A small metal-binding fold offers a binder little surface to work with. Any nonpolar area that can be buried lies close to polar groups, which give up water at a cost unless they find new partners. This is the problem facing a nanobody directed at a rubredoxin-like domain-containing protein from Weeksellaceae.

The target sequence, possibly a single domain of that protein: MIEYNCRVCGFNIFPDEFWEDESPTYLICPCCGCESGNDDYKIDSIKQYRDIWISKGAKWFNPKEIPEDWHLEEQLEKIPTKFR

The starting nanobody: QVQLQESGGGLVQAGGSLRLSCAASGRTSFPFNNGWFRQAPGKEREFVAAINWFLDETKYVDSVKGRFTISRDNSKNTVYLEMNSLKPEDTAVYYCGATRLISDIAVGPEDYDYWGQGTQVTVSS

Predicted complex (target, then binder):
Amino acid sequence: MIEYNCRVCGFNIFPDEFWEDESPTYLICPCCGCESGNDDYKIDSIKQYRDIWISKGAKWFNPKEIPEDWHLEEQLEKIPTKFR
Amino acid sequence: QVQLQESGGGLVQAGGSLRLSCAASGRTSFPFNNGWFRQAPGKEREFVAAINWFLDETKYVDSVKGRFTISRDNSKNTVYLEMNSLKPEDTAVYYCGATRLISDIAVGPEDYDYWGQGTQVTVSS
Repeated sequence: MIEYNCRVCGFNIFPDEFWEDESPTYLICPCCGCESGNDDYKIDSIKQYRDIWISKGAKWFNPKEIPEDWHLEEQLEKIPTKFR
Repeated sequence: QVQLQESGGGLVQAGGSLRLSCAASGRTSFPFNNGWFRQAPGKEREFVAAINWFLDETKYVDSVKGRFTISRDNSKNTVYLEMNSLKPEDTAVYYCGATRLISDIAVGPEDYDYWGQGTQVTVSS
């Protein structure tokens, strides 16, 4: 199973990959800064990271990558169900 | 594994300025929590400054407040310590450290997972 959506914030990094089956790519989400394999290994860690990130204003790690007309609530709907 | 390399140390007269850099390399990203520590001969390693990008927080030891500024540039995987109004008591080997702590800003050396080799700063009177 290839994962294109950040487990924390839902950002779609296609055609790059955050996870290939059980193997992380160690790619950094340009939105929330989450590193695959380090910050998103356990569901509790994912939820803690997300809660803190949102409480600090959901800042983009790479502001130059913010899509036009970006809305946090719409992106959070893209989080895979099992990581919500 | 993360490798950290300090640079920018040297000899400077009291009242002068230096800018230290800490560059990260390796397979993982540069951790969010970065710190500068210093160690003078015969003394324990002392906290100087820390930055946690994820929490948007900085901390400084009282003796450097207003004179030193820690910052980071995510695009360059580099952390800086700008040191102004240097005093002879600032003379030490300066070490950068890093950890991926996101729940609080790390100020104790035991909280840090990665360390550089150090760069000497000497402030002459």

All structures and effects described here come from computational prediction, and none is confirmed by experiment. Each mutant is compared with the parent sequence, the best design up to that point. Mutations always belong to the binder, whose binding loops are CDR1, CDR2 and CDR3, and numbering runs sequentially along each chain.

## Mutant 1: S29N and R100G

S29N adds an amide to CDR1, and R100G removes a long cationic side chain from CDR3. The starting nanobody has no reliable placement on the target, so its contacts are unknown. The pair is predicted to bind worse. The mutant's placement is also uncertain, leaving the loss unexplained.

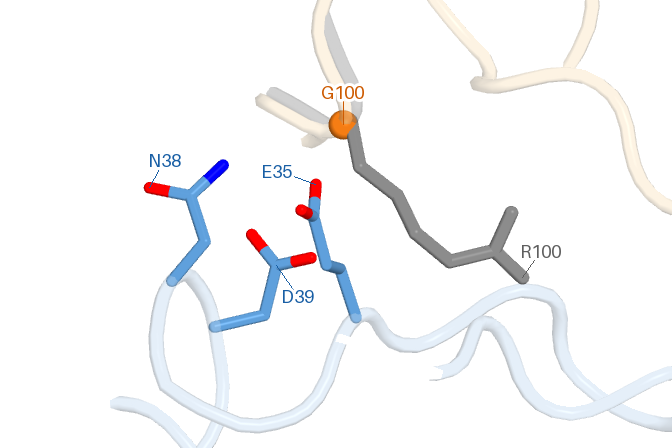
R100G near target E35, N38 and D39, with the parent overlaid on the mutant's pose, the old side chain gray, the new residue orange and target residues blue. Here and below, any dashes link polar atoms that lie close in one sampled model; only those that persist from model to model count as bonds in the text.

## Mutant 2: I102V

I102V trims one carbon from a CDR3 residue with no established partners. The mutation is predicted to be tolerated, with about the same binding, and the parent sequence stays. No dependable pose emerges.

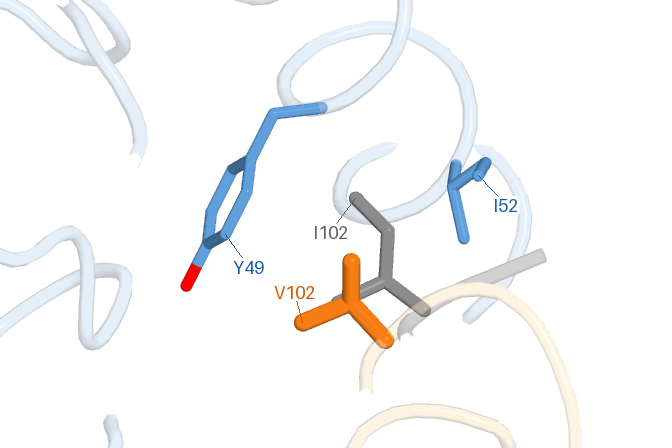
I102V beside target Y49 and I52.

## Mutant 3: I102L

At the same unplaced residue, I102L keeps the volume but moves the branch point. Predicted binding is essentially unchanged, and isoleucine is retained. With the pose still unsettled, this says little about the shape preferred here.

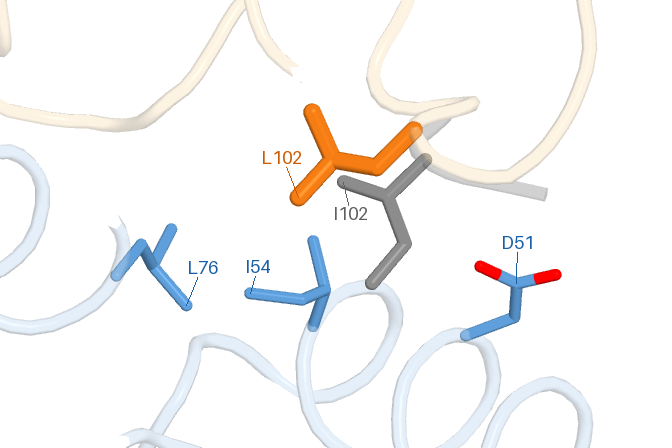
I102L with target D51, I54 and L76, the parent overlaid on the mutant's pose.

## Mutant 4: F54I and L55K

In CDR2, whose contacts are also undefined, F54I removes an aromatic ring and L55K introduces a positive charge. The result is a predicted loss. The model offers no trustworthy interface to explain it, and the mutations cannot be judged separately.

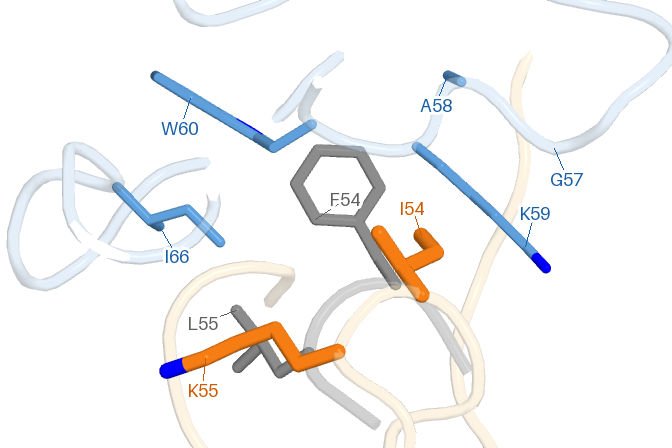
F54I and L55K near target G57, K59 and W60, the parent overlaid on the mutant's pose.

## Mutant 5: W53F and R100Q

W53F shrinks a CDR2 aromatic while R100Q neutralizes the CDR3 arginine, neither of which has assignable contacts. Together they are predicted to be damaging. The binding geometry remains unresolved, as does the cause.

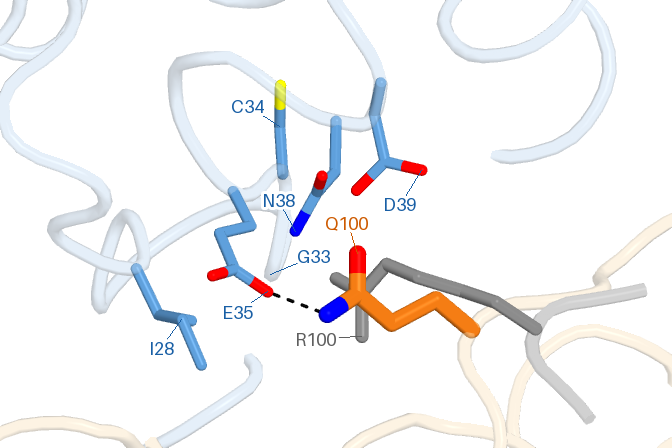
R100Q among target G33, E35, N38 and D39.

## Mutant 6: S103D

S103D puts a carboxylate in place of a CDR3 hydroxyl with no known partner. This mutant is predicted to bind better and becomes the parent sequence. The nanobody now has a credible pose, with D103 just grazing the helical target residues Q48 and I52. Such light contact does not by itself explain the improvement.

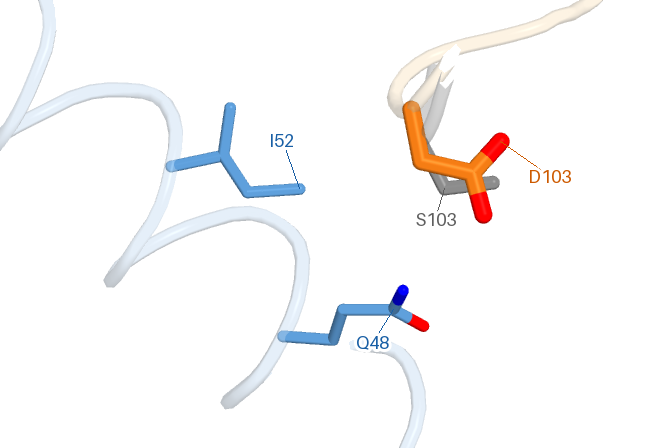
S103D beside target Q48 and I52.

## Mutant 7: F54G

Binder F54 rests against Y49, I52 and W53 of the target helix, and F54G deletes its side chain. A large predicted loss follows. The pose becomes unreliable, probably because glycine leaves this hydrophobic patch uncovered and loosens the loop.

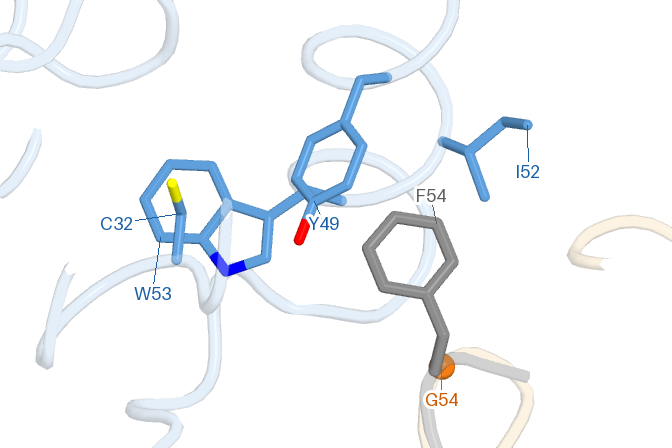
F54G with target C32, Y49, I52 and W53, the mutant overlaid on the parent's pose.

## Mutant 8: L55D

L55D makes an acid of a leucine that only brushes target I52 and K56. It is predicted to be severely damaging, and the binder can no longer be placed with confidence. A charge beside target I52 may be costly, but the leucine's sparse contacts hardly account for so large an effect.

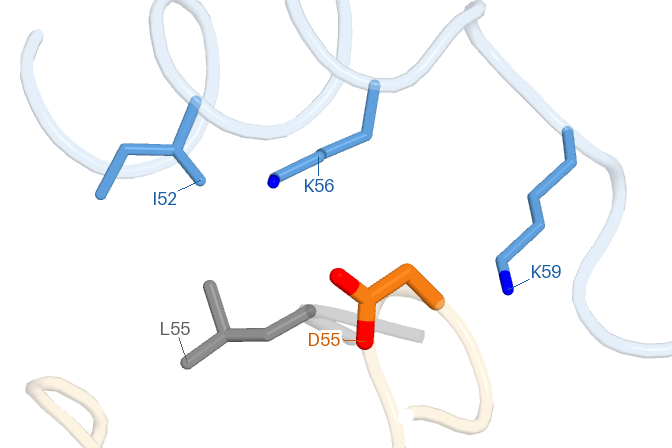
L55D with target I52, K56 and K59, the mutant overlaid on the parent's pose.

## Mutant 9: F54W

F54W enlarges the ring that lies on target Y49, I52 and W53. The mutant is predicted to bind far worse. No convincing pose survives, which suggests that the indole is too bulky for the available space.

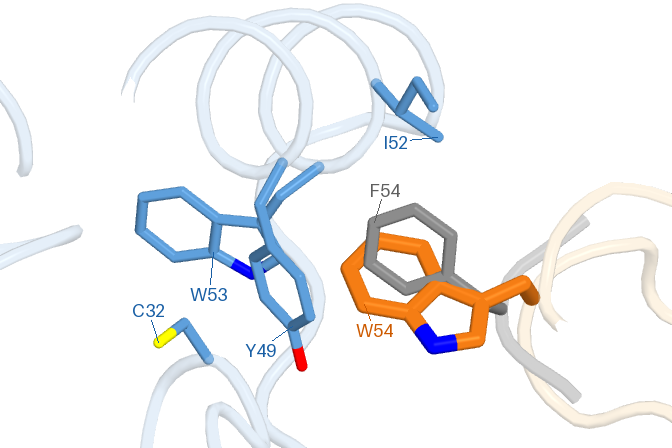
F54W with target C32, Y49, I52 and W53.

## Mutant 10: F54L

F54L offers the same helical patch a branched aliphatic group instead of a ring. The predicted gain is large, and the mutation is carried forward. L54 still covers target Y49, I52 and W53, while its neighbours adjust. Binder W53 reaches target C32, L55 gains a backbone hydrogen bond with target K56, and D103 hydrogen-bonds to target Q48. In exchange, binder F32 leaves target G33 and F61, and binder W53 loses a backbone hydrogen bond with target K59. Leucine plausibly preserves hydrophobic burial while letting the loops seat more comfortably.

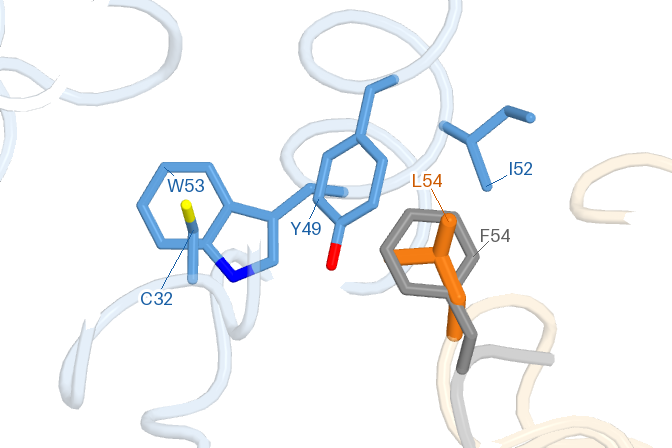
F54L with target C32, Y49, I52 and W53.

## Mutant 11: S29R and F32Y

S29R and F32Y alter CDR1, where S29 touches target I28 and hydrogen-bonds to target E35, and F32 leans on target Y49. The combination is predicted to bind worse. R29 forms a salt bridge with target D39, bonds to the target G33 backbone and lies against target I28 and F61. Y32 keeps the contact with target Y49 and also hydrogen-bonds to D39. These additions may fail to repay the loss of the hydrogen bond to target E35 and of binder I102's contact with target I52.

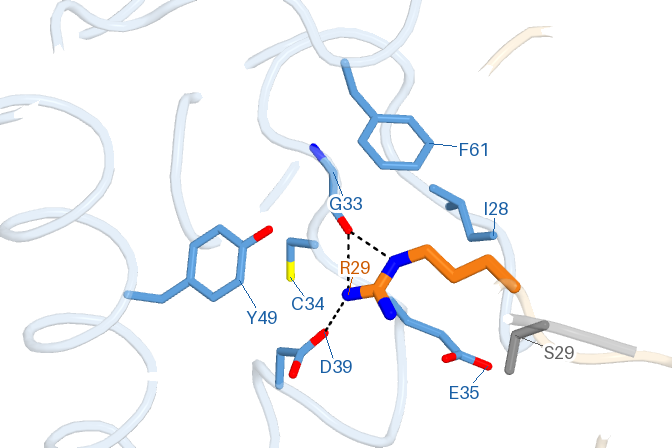
S29R among target I28, G33, E35, D39 and F61.

## Mutant 12: S29N and F32K

S29N replaces the serine beside target I28 and E35, and F32K replaces the ring on target Y49. This pair is predicted to be advantageous, and both mutations join the parent sequence. N29 keeps the serine's partners and adds a hydrogen bond to the target Y26 backbone. K32 runs along target G33, Y49 and F61, hydrogen-bonds to the G33 backbone and forms a salt bridge with target D39. Lysine seems suited to this mixed surface, offering hydrocarbon to the rings and an ammonium group to the acid, although the gain belongs to the pair.

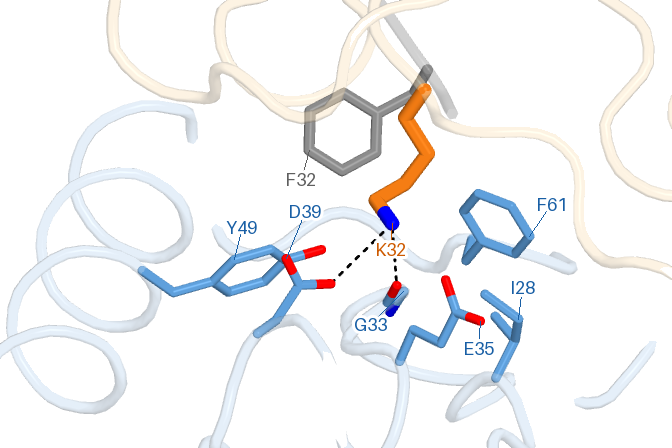
F32K among target G33, D39, Y49 and F61.

## Mutant 13: W53M and L54W

W53M removes the indole that contacts target C32, W60 and F61, while L54W installs one against target Y49, I52 and W53. The outcome is a heavy predicted loss, with no secure pose. Crowding at binder position 54 would agree with F54W, but the methionine may contribute too.

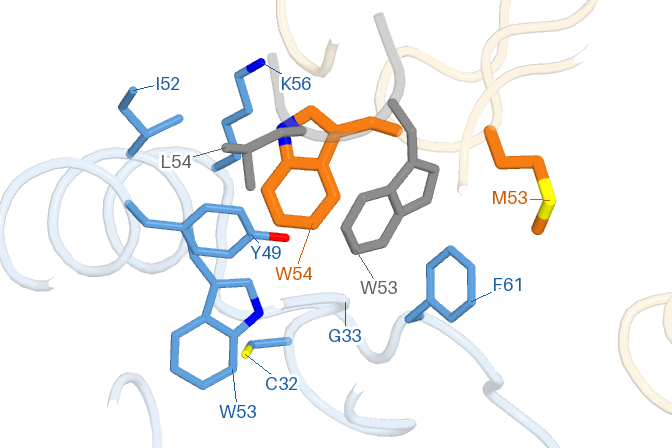
W53M and L54W with target C32, Y49, I52, W53 and F61.

## Mutant 14: K32Y

K32Y substitutes a phenol for the lysine that spans target G33, Y49 and F61 and pairs with target D39. This mutant is predicted to bind much worse. Y32 keeps none of those contacts and merely skims target E35. As a single mutation, it supports a substantial role for lysine, whose charge and flexibility tyrosine lacks.

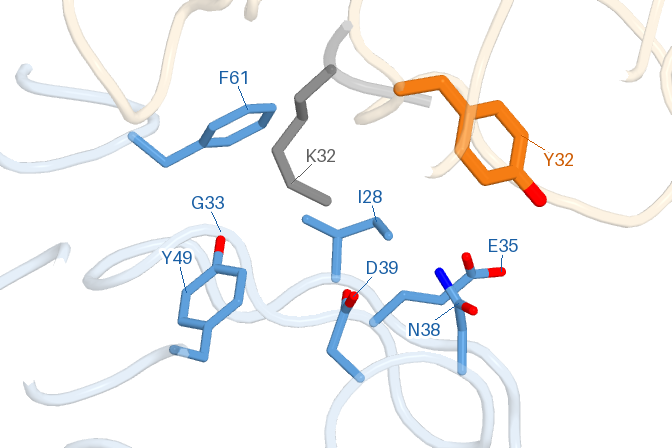
K32Y with target G33, E35, D39, Y49 and F61.

## Mutant 15: W53F

W53F, now on its own, reduces the binder's aromatic surface against target C32, W60 and F61. It is predicted to be damaging. F53 meets the same residues, and binder D56 gains packing against target K59. However, N29 no longer packs against target E35, nor I102 against target Q48 and I52. The smaller ring may shift how the whole binder sits.

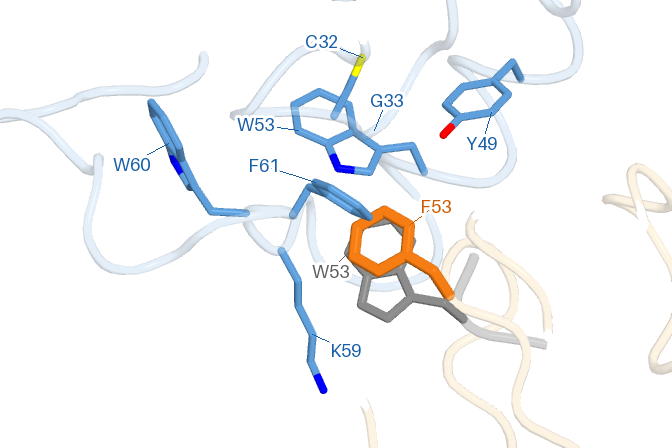
Binder W53F with target C32, K59, W60 and F61.

## Mutant 16: L55Y

L55Y brings a larger side chain to the position that lightly touches target I52 and K56. The predicted loss is large. Y55 settles against target I52 and makes a backbone hydrogen bond with target K56, but binder D56 loses its salt bridge to target K59, and I102 parts from target Q48 and I52. Closer local contact apparently comes at the neighbours' expense.

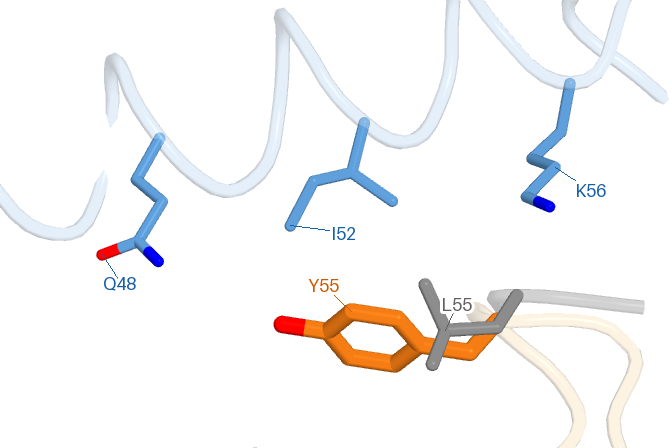
L55Y beside target Q48, I52 and K56.

## Mutant 17: K32F and L54F

K32F and L54F restore the original phenylalanines, replacing the lysine paired with target D39 and the leucine on the target helix. The double reversion is predicted to bind far worse. Both rings keep their predecessors' packing partners, and binder R100 takes over the bonds to target D39 and the G33 backbone while leaving target N38. Binder W53 separates from target C32, and D103 loses its hydrogen bond to target Q48. Both of those contacts arrived with F54L, so its reversal probably explains part of the loss.

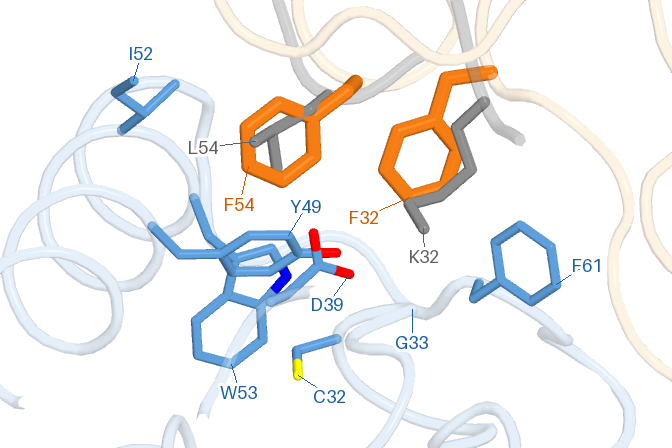
K32F and L54F among target G33, D39, Y49, I52 and F61.

## Mutant 18: N29L

N29L gives a nonpolar side chain of similar size to the residue that touches target I28 and hydrogen-bonds to target E35 and the Y26 backbone. A predicted loss results. L29 retains only glancing contact with target E35, presumably because its side chain cannot hydrogen-bond to these strand residues.

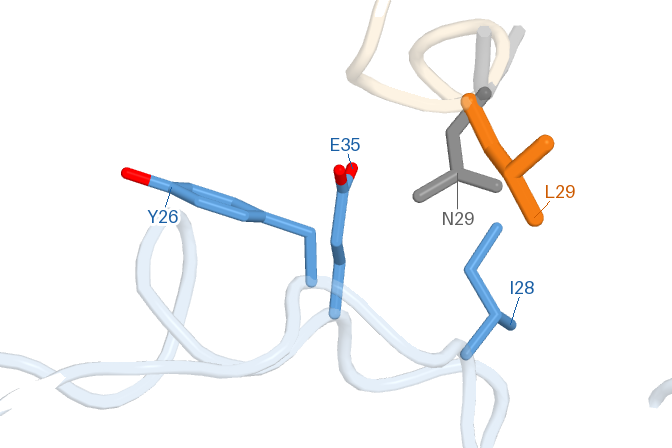
N29L beside target Y26, I28 and E35.

## Mutant 19: L55S

L55S places a small hydroxyl-bearing residue where leucine skirts target I52 and K56. It is predicted to be highly damaging, and the pose becomes indeterminate. The contacts do not explain this sensitivity, though leucine might help shape CDR2.

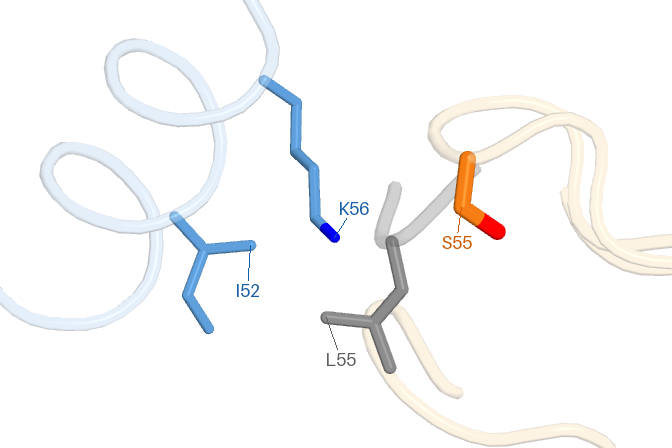
L55S with target I52 and K56, the mutant overlaid on the parent's pose.

## What the target asks of a binder

The best design is mutant 12, which carries S29N, F32K, F54L and S103D: QVQLQESGGGLVQAGGSLRLSCAASGRTNFPKNNGWFRQAPGKEREFVAAINWLLDETKYVDSVKGRFTISRDNSKNTVYLEMNSLKPEDTAVYYCGATRLIDDIAVGPEDYDYWGQGTQVTVSS

It is predicted to bind far better than the starting nanobody, and its interface is modelled with moderate confidence.

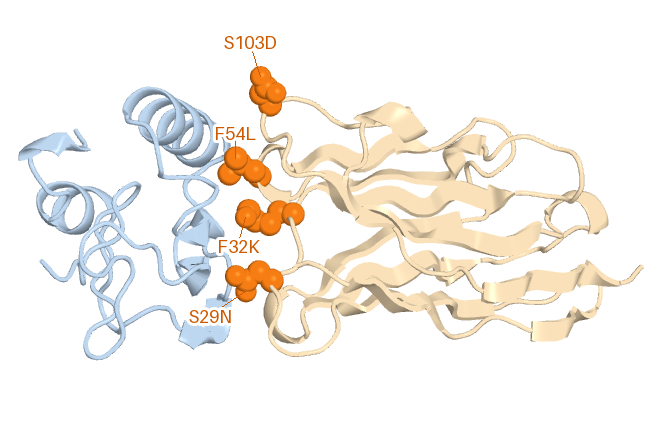
The whole final complex, with the target pale blue, the binder pale orange and side chains that differ from the start as orange spheres.

The predictions favor a closely sized hydrophobic core in CDR2. Binder position 53 prefers tryptophan against target C32, W60 and F61, while position 54 prefers leucine against target Y49, I52 and W53. Leucine is also favored at binder position 55, despite making little direct contact.

Around this core, they favor matched polar groups. In CDR1, asparagine at 29 supplies hydrogen bonds to target Y26 and E35, and lysine at 32 crosses aromatic surface to reach target D39. In CDR3, aspartate at 103 pairs with target Q48. The model also places binder D56 and R100 in salt bridges with target K59 and E35 respectively, I102 on the target helix, and framework N74 against target F61, although their individual contributions to this pose are untested.

The predictions discourage glycine or large rings at binder position 54, smaller side chains at 53, tyrosine at 32, a nonpolar residue such as leucine at 29, and aspartate, serine or tyrosine at 55. They also suggest that a new salt bridge or closer packing is worth little when it displaces contacts elsewhere in the interface.